Designing a minibinder against a probable molybdenum cofactor guanylyltransferase

The target was a probable molybdenum cofactor guanylyltransferase from Desulfobacterales.

Target sequence: MHNIKSGIAKDTVCKNDRPNITDGDLCSVKCSAVIIAGGLNSRMGGKNKAFLKIGNKTIIERLLDTLYSIFDDIVLVTRKPELYEHYSVRIVTDIFDDRSSLTGIHSGLYHAENPFAFVAPCDAPFLQKAFIKMIIESISPENDVIIPHHDGYYEPLCAAYSKRCLPKIEAQLNSKNYRIFDFFDTVNVKEIGSEAIRSVDPDMLSFFNVNTPDTLARSIKVLEEKGYC

Starting binder sequence: EELYVIENLPGGDYYLTEEELKQFLRLFREWLKEEGYDDIPDEELDPAEAMQYFVNRILRQVSPEERAELIRRFGVRPQ

A model of the two together, with the target as the first chain:
């Protein structure tokens, strides 16, 4: 198990005995973040969902605040970069012309600076830091995809992908196959189940999406109940 | 005869003929308008993206009862 360790900053204690007890962390795999900001994932009611306010912040502001607390490299994938020019984030466009979420995952993963990337959607205002850290800590050199699977659903837009997936994804896109899960049979997939997810995100807030007026109204209730600002 | 697949559902994959896919897209556009979404140009509403969005972003957020109703309304067949 070669995970990013939150305890790396642990005590270089005073005295001691051995100066470098905790180094040698070759098993730490670096991970970028990728925001998929396009197509139906970005639209609601004539407005781009990323710019809807939930409390005092837009969805994209909430997402960026969370991601910048964890990641040094963040890529935002969009077909309309002009909409995001005001944010301090690296913006890229799709490499393939095909319109699919797989195309966005491909471009983000291609442009990521690290061997893995955590992919996030632009309509998830309550993505939890503890959940993201759990996914990152589950990365190992042997696995190519780390993906939540809960209540019969996979979460491909809340999952980590290795750059080793790129040739498989490209083969699918070249053959006009946009099914996200088809290449999973050709790579090593690690599933994160409901029990592990609930241990760090009991209410499954990381998977709450704002995509209708009803879910927008519910997001305001979440803010109030959790005391988020 | 080509079949289109809607995947990632608790009950398994759903298969559509080309005619069923056309009906799905028409009904999905009507649903988007009812829910207050933009009028999305045809070239921006790709079938695969629409299906992935329907499953991954809509169906998983609704009650089991509402999910069954949406599946019936859209004419999707179980495997």
């Amino acid at each position: 198990m070669h995970n990013i360790k939150s305890g790396i900053a642990k005590d270089t204690v005073c005295k001691n005995d051995r100066p470098n007890i905790t180094d040698g962390d070759l098993c730490s795999v670096k991970c970028s973040a990728v925001i998929i900001a396009g197509g139906l994932n970005s639209r609601m009611g004539g407005k781009n969902k990323a710019f809807l306010k939930i409390g005092n912040k837009t969805i994209i502001e909430r997402l960026l605040d969370t991601l910048y607390s964890i990641f040094d490299d963040i890529v935002l994938v969009t077909r309309k970069p002009e909409l995001y020019e005001h944010y301090s984030v690296r913006i890229v466009t799709d490499i393939f012309d095909d319109r699919s979420s797989l195309t966005g995952i491909h471009s983000g993963l291609y442009h990521a600076e690290n061997p893995f990337a955590f992919v996030a959607p632009c309509d998830a205002p309550f993505l939890q830091k503890a959940f993201i850290k759990m996914i990152i800590e589950s990365i190992s050199p042997e696995n190519d995809v780390i993906i939540p699977h809960h209540d019969g659903y996979y979460e491909p837009l809340c999952a980590a992908y290795s750059k080793r997936c790129l040739p498989k994804i490209e083969a699918q896109l070249n053959s006009k196959n946009y099914r996200i899960f088809d290449f999973f049979d050709t790579v090593n997939v690690k599933e994160i189940g409901s029990e592990a997810i609930r241990s760090v995100d009991p209410d499954m807030l990381s998977f709450f999406n704002v995509n209708t007026p009803d879910t927008l109204a519910r997001s305001i209730k979440v803010l109030e109940e959790k005391g988020y600002c | 005869e080509e079949l289109y697949v809607i995947e990632n559902l608790p009950g398994g994959d759903y298969y559509l003929t080309e005619e069923e896919l056309k009906q799905f897209l028409r009904l999905f556009r009507e649903w988007l308008k009812e829910e207050g979404y933009d009028d999305i140009p045809d070239e921006e509403l790709d079938p695969a993206e629409a299906m992935q969005y329907f499953v991954n972003r809509i169906l998983r957020q609704v009650s089991p009862e509402e999910r069954a109703e949406l599946i019936r309304r859209f004419g999707v067949r179980p495997q």

Every structure and binding effect here was computed rather than measured, and only experiments could confirm them.

(1) The first variant carried p.Glu44Tyr, and its predicted effect was negative relative to the starting design, our initial reference. Glu44 sat in a binder loop, where it formed a salt bridge with target Arg43 and lay against target Arg99. With tyrosine there, the binder could not be placed on the target with confidence. An acidic side chain suits a spot between arginines, so the lost charge was a likely cause.

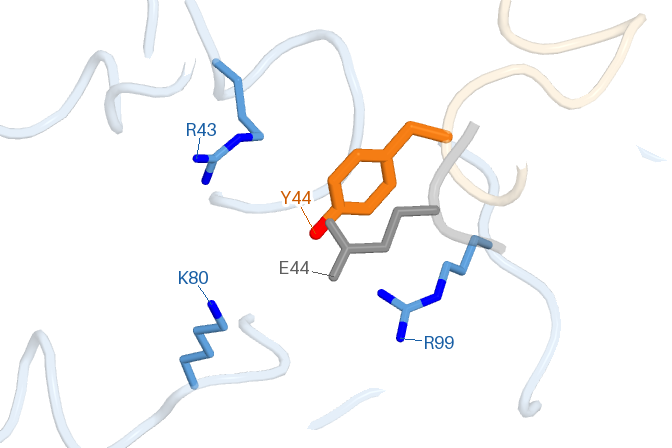
The p.Glu44Tyr mutation, with the old side chain in gray, the new one in orange, and target Arg43, Lys80 and Arg99 in blue. Dashes in these pictures mark polar contacts in a single prediction; a bond that most other predictions lack is treated as absent in the text.

(2) One position earlier in the loop, p.Glu43Ile also had a negative predicted effect. Glu43 had used its backbone to hydrogen-bond with target Arg99, and the variant gave no reliable bound arrangement. Isoleucine has the same backbone atoms, so that contact alone did not explain the result. Its branched, uncharged side chain may have changed the loop's shape or its attraction to this basic region.

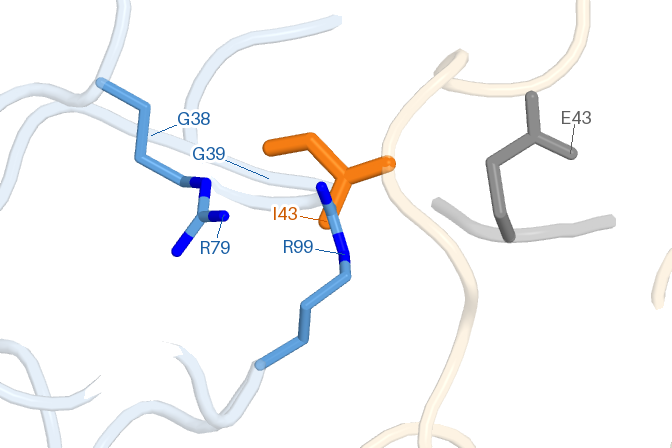
The p.Glu43Ile variant laid onto the earlier design's pose, with target Gly38, Gly39, Arg79 and Arg99.

(3) For p.Gln61Ser, in the binder's second helix, the predicted effect was strongly positive. Glutamine had rested against target Asn209 and hydrogen-bonded to it and to the backbone of target Phe207. Serine bonded to target Asn211 instead. Elsewhere, binder Glu35, Glu49 and Gln52 gained contacts with target Thr212, Leu40 and Ser101, respectively, while binder Glu7 lost its salt bridge to target Arg179 and binder Asp38 its packing against target Gly46. The shorter polar side chain may have let the whole binder settle more favorably. This variant became the reference.

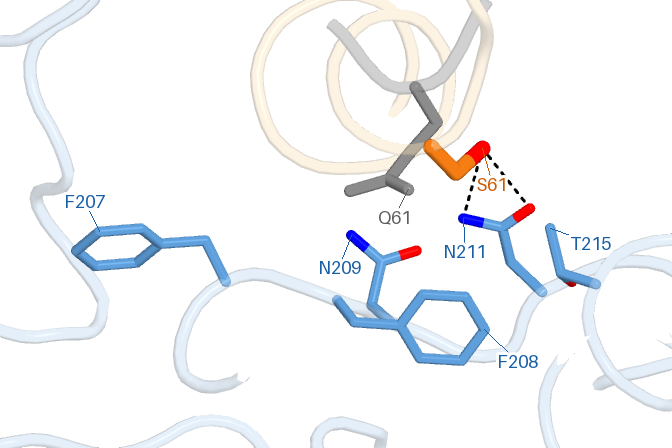
The p.Gln61Ser site with target Phe207, Phe208, Asn209, Asn211 and Thr215.

(4) Back in the loop, p.Glu44Arg produced a strongly negative predicted effect. Glu44 still paired with target Arg43 in the reference, whereas the variant's position on the target was uncertain. Tyrosine and arginine had both removed the acid, and arginine also put a positive charge beside a positive partner, which plausibly added repulsion.

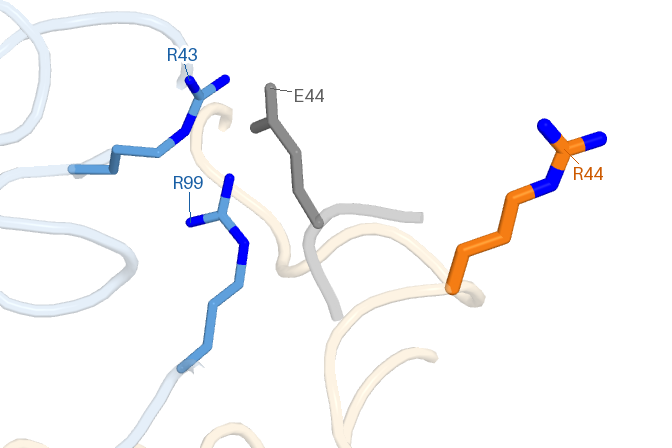
The p.Glu44Arg variant superimposed on the earlier design's pose, with target Arg43 and Arg99.

(5) The predicted effect of p.Glu35Asn, in the first helix, was positive. Both the old and new side chains lay against target Thr212, so the local contact offered little explanation. The gains appeared elsewhere, as binder Tyr37 settled against target Asn211 and binder Val55 against target Tyr153. Asparagine often suits the end of a helix and may have adjusted the following loop. The mutation joined Ser61 in the reference.

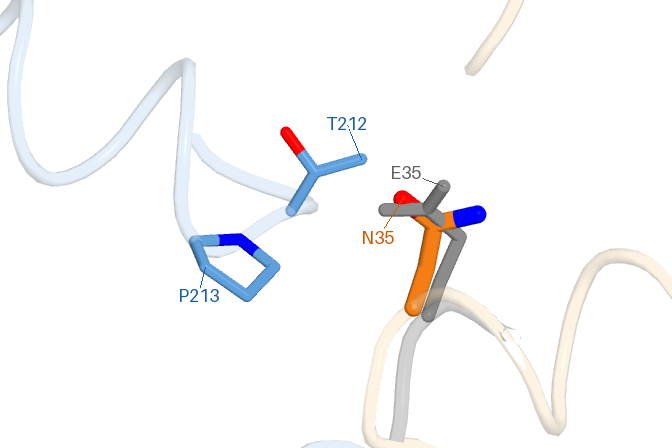
The p.Glu35Asn site beside target Thr212 and Pro213.

(6) Next came p.Val55Arg in the second helix, with a large negative predicted effect. Valine had nestled against the ring of target Tyr153, which arginine only grazed. Binder Leu45 also lost its contact with target Leu40, and binder Asn56 its contact with target Pro156. A compact hydrophobic group apparently fitted this aromatic surface better than a long, charged one.

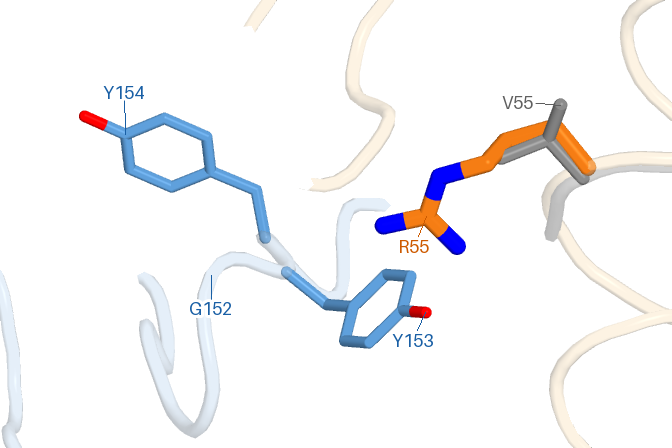
A close view of p.Val55Arg with target Gly152, Tyr153 and Tyr154.

(7) At the neighboring helical position, p.Asn56Asp was predicted to have a negative effect. Asparagine had leaned on target Pro156, while aspartate made only a glancing contact with target Asn209. The two side chains are nearly the same size, which pointed to the cost of placing a charge beside a nonpolar ring. A new salt bridge from binder Asp13 to target Arg179 did not make up for it.

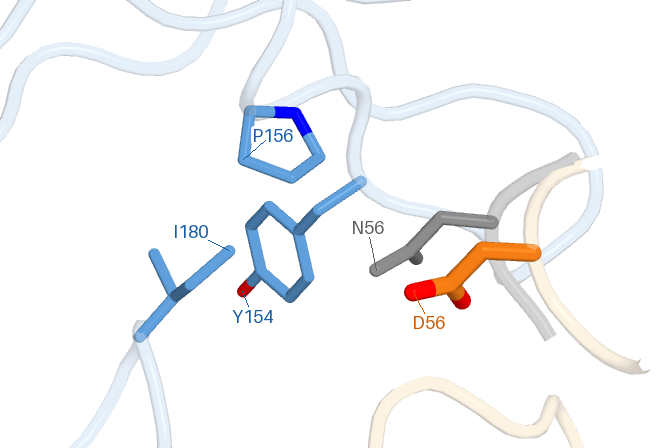
The p.Asn56Asp site with target Tyr154, Pro156 and Ile180.

(8) With p.Val62Thr, in the loop after the second helix, the predicted effect was negative. Neither residue kept a steady contact with the target, so there was no direct explanation. Binder Val55 lost its contact with target Tyr153, although binder Asp13 paired with target Arg179 and binder Glu7 no longer sat near the like charge of target Asp182. Exchanging a methyl for a hydroxyl may have disturbed the binder's own packing.

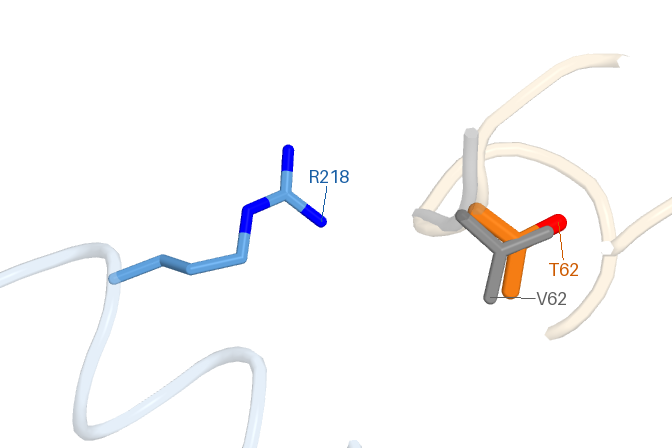
The p.Val62Thr mutation shown with target Arg218.

(9) The loop mutation p.Asp38Phe had a strongly negative predicted effect. Aspartate had hydrogen-bonded to the backbone of target Gly46, and no dependable complex emerged with phenylalanine. A glycine-rich target loop exposes backbone groups that a small polar side chain can reach. The aromatic ring could not supply that bond and may also have been too bulky.

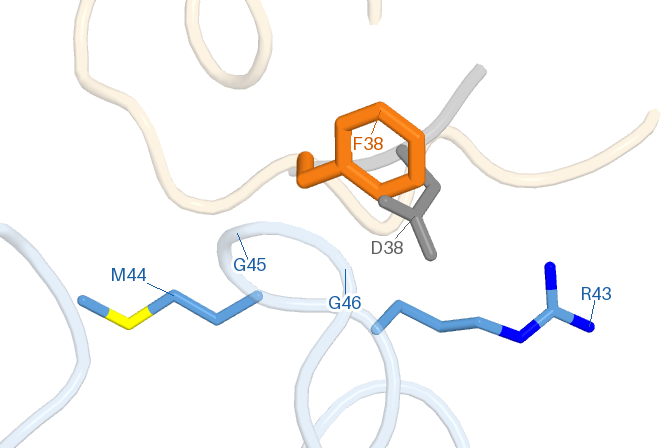
The p.Asp38Phe variant laid onto the earlier design's pose, with target Arg43, Met44, Gly45 and Gly46.

(10) In the loop following the first strand, p.Asn8Asp gave a large negative predicted effect. Asn8 had hydrogen-bonded to the backbone of target Tyr154 and fitted against both that residue and target Phe181. The variant had no trustworthy placement. Asparagine's amide can donate a hydrogen bond, whereas aspartate's carboxylate cannot, so the likely problems were a missing donor and a charge among aromatic groups.

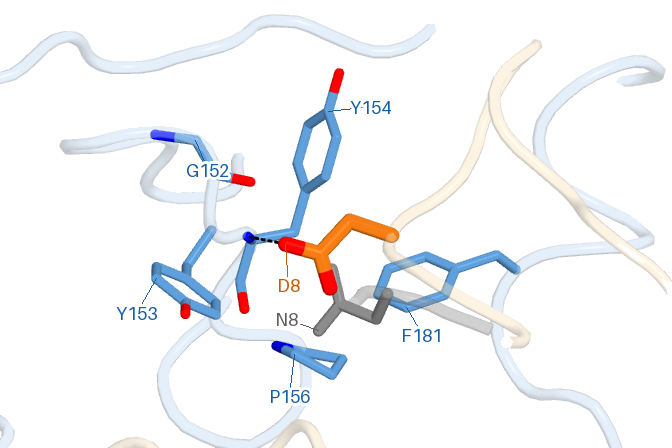
A close view of p.Asn8Asp with target Gly152, Tyr153, Tyr154, Pro156 and Phe181.

(11) For p.Gln52Lys, in the second helix, the predicted effect was strongly negative. Lysine preserved glutamine's hydrogen bond to the backbone of target Tyr178 but lost the packing against target Ile180. Farther away, binder Asn35, Tyr37 and Asp38 lost contacts with target Thr212, Asn211 and Gly46, respectively, though some polar contacts formed elsewhere. Keeping the hydrogen bond was not enough, which suggested that glutamine's shape and neutrality mattered too.

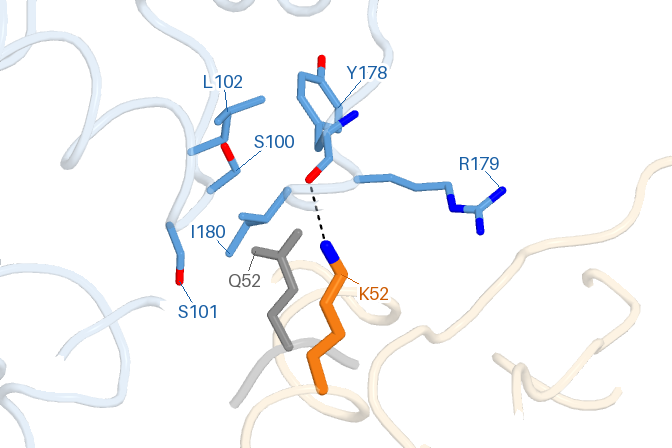
The p.Gln52Lys site with target Ser100, Ser101, Leu102, Tyr178, Arg179 and Ile180.

(12) A large negative predicted effect followed the loop mutation p.Leu45Trp. Tryptophan touched target Leu40, as leucine had, but binder Phe28 lost its own contact with that residue. A new hydrogen bond from the backbone of binder Ser61 to target Arg218 did not compensate. Several binder side chains shared target Leu40, and enlarging one probably crowded out another.

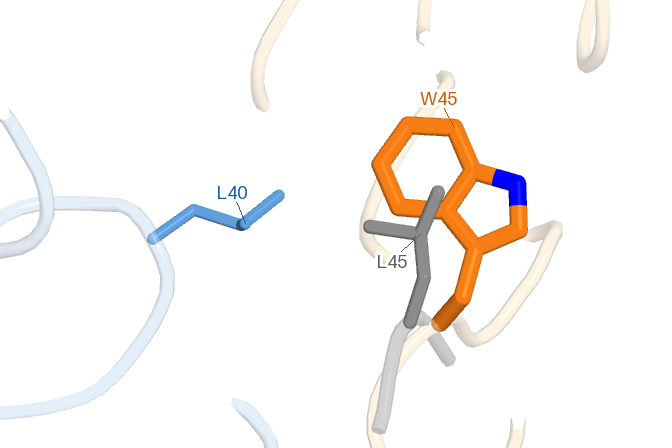
The p.Leu45Trp mutation beside target Leu40.

(13) In the third helix, p.Glu66Phe was strongly negative in its predicted effect. Glutamate had formed a salt bridge with target Arg218, despite lying near the like charge of target Asp214. Phenylalanine found no lasting partner. Other losses included the salt bridge from binder Glu44 to target Arg43 and the packing of binder Val55 against target Tyr153. The acid's favorable pairing seemed to outweigh any nearby repulsion.

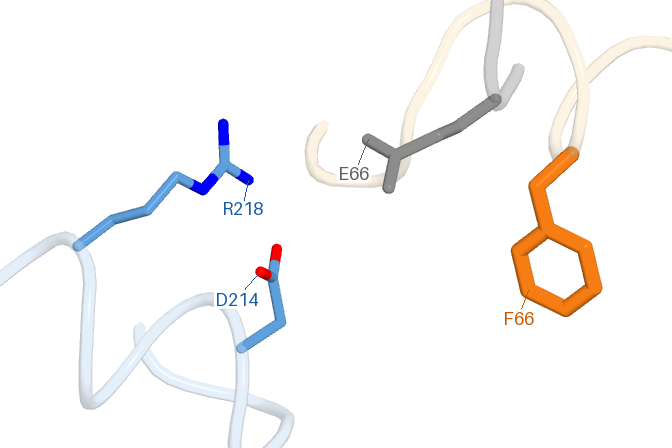
The p.Glu66Phe site with target Asp214 and Arg218.

(14) On the first strand, p.Val5Glu had a strongly negative predicted effect. Valine had rested against target Arg179. Glutamate might seem a natural partner for arginine, yet it hardly made contact and formed no salt bridge. Binder Phe28, Glu44 and Val55 also lost target contacts. Arginine offers a hydrocarbon stem as well as a charge, and valine may have suited that surface, while an acid risked repulsion from target Asp182.

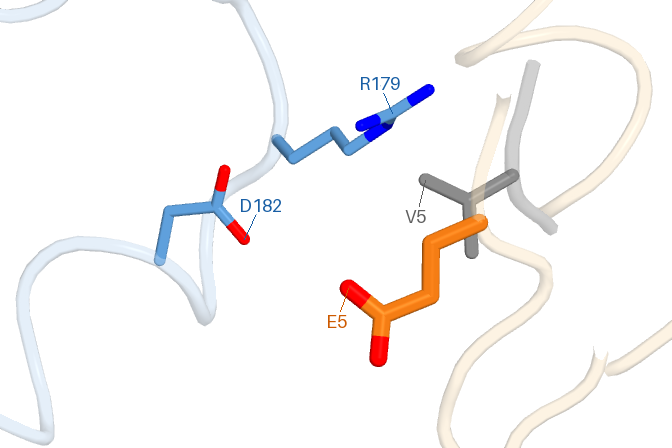
A close view of p.Val5Glu with target Arg179 and Asp182.

(15) Position 52 changed again with p.Gln52Asp, and the predicted effect was negative. Aspartate hydrogen-bonded to target Ser101 but gave up glutamine's contacts with target Tyr178 and Ile180. Binder Asp38 and Leu45 also lost their contacts with target Gly46 and Leu40. Both lysine and aspartate had now forfeited the Ile180 packing, consistent with a preference for a neutral side chain of glutamine's reach.

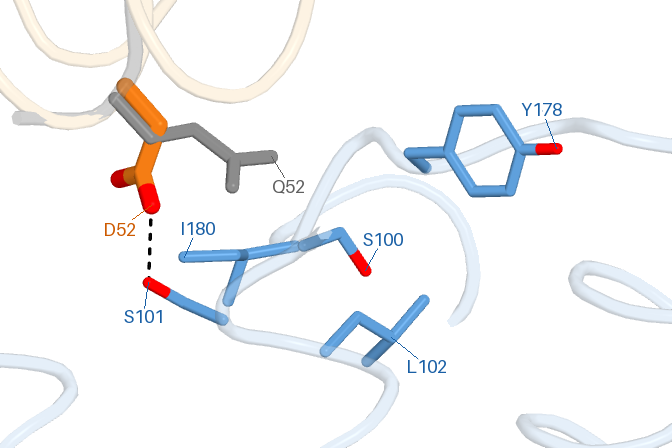
The p.Gln52Asp site with target Ser100, Ser101, Leu102, Tyr178 and Ile180.

(16) The predicted effect of p.Arg67Tyr, in the third helix, came out negative. Arginine had both hydrogen-bonded to target Tyr153 and lain against it, while the new tyrosine merely brushed it. The backbone of binder Ser61 gained a bond to target Arg218, without rescuing the variant. A rigid ring probably could not reproduce arginine's flexible reach.

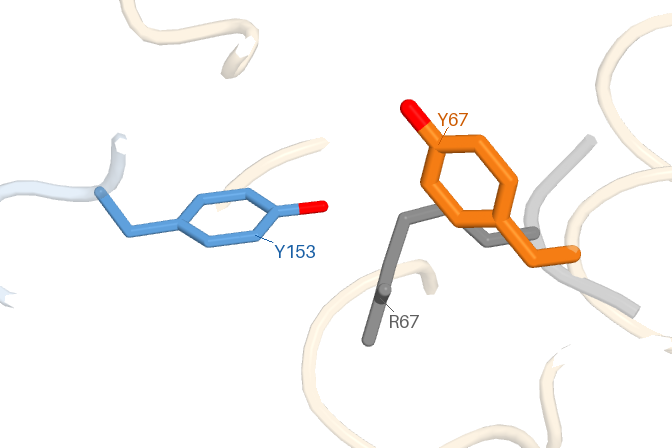
The p.Arg67Tyr mutation shown with target Tyr153.

(17) With p.Tyr53Leu, in the second helix, came a large negative predicted effect. Tyrosine had served two purposes, covering target Leu40 and hydrogen-bonding to target Lys49. The leucine variant could not be positioned with any certainty. Leucine remained hydrophobic but lacked both the broad ring and the hydroxyl, and this variant could not show which mattered more.

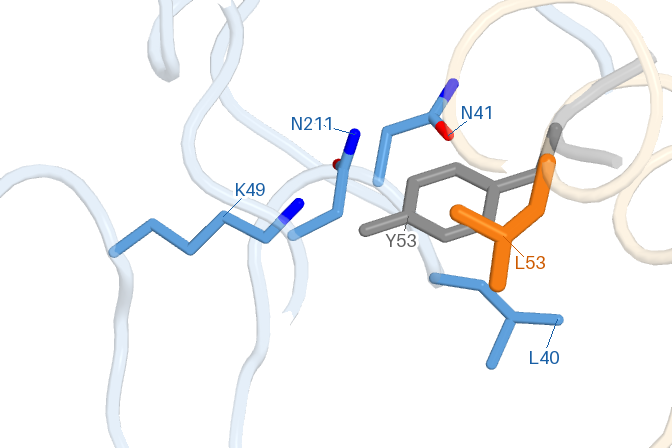
A close view of p.Tyr53Leu with target Leu40, Asn41, Lys49 and Asn211.

(18) One helical turn earlier, p.Glu49Tyr had a positive predicted effect. In the reference, glutamate only skimmed target Arg99. Tyrosine lay against target Gly39, Leu40 and Ser100 and hydrogen-bonded to the Leu40 backbone. It appeared to fill underused space with a ring that could pack and a hydroxyl that could bond, while sacrificing little. This variant became the reference.

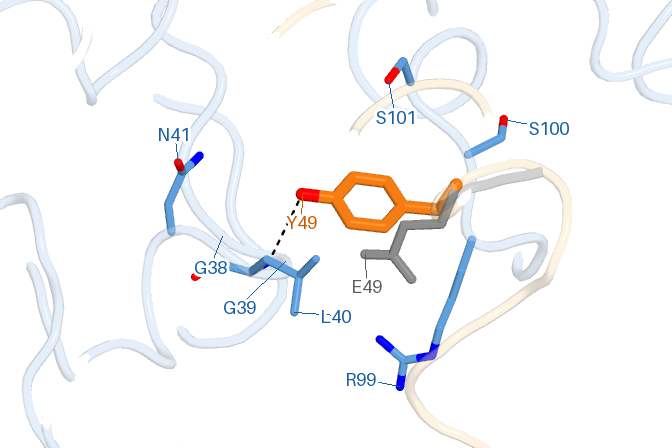
The p.Glu49Tyr site with target Gly38, Gly39, Leu40, Asn41, Arg99, Ser100 and Ser101.

The best design overall was therefore p.Glu35Asn/p.Glu49Tyr/p.Gln61Ser. Relative to the start, the combined predicted effect was strongly positive, and the interface was modelled with confidence.

Final binder sequence: EELYVIENLPGGDYYLTEEELKQFLRLFREWLKENGYDDIPDEELDPAYAMQYFVNRILRSVSPEERAELIRRFGVRPQ

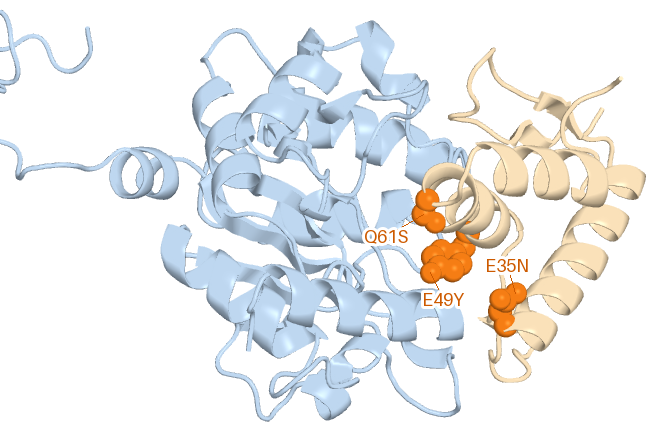
The whole final complex, with the target in pale blue, the binder in pale orange, and the side chains of p.Glu35Asn/p.Glu49Tyr/p.Gln61Ser as orange spheres.

So what did this target want from a binder? Around target Leu40, the predictions favored a closely fitted hydrophobic cluster that included binder Phe28, Leu45, Tyr49 and Tyr53, with the tyrosines also supplying hydrogen bonds. They favored compact nonpolar side chains at binder positions 5 and 55, against target Arg179 and Tyr153, and neutral amides at binder positions 8, 52 and 56. Shorter polar residues were preferred at positions 35 and 61, where serine gave the largest predicted gain.

Charge was favored where it had a specific partner: binder Glu44 with target Arg43, binder Glu66 with target Arg218, binder Asp38 with the backbone of target Gly46, and binder Arg67 with target Tyr153. Binder Arg57 and Arg60 formed modelled salt bridges with target Asp123 and Glu155, although neither was mutated to test its importance.

The predictions argued against putting charges at binder positions 5, 8, 52, 55 and 56, enlarging Leu45, or trading well-paired charged residues for aromatic rings. They also favored keeping binder Glu43 and Val62, whose side chains had no clear target partner. Added bulk was favored only at position 49, where the old side chain had been making little contact.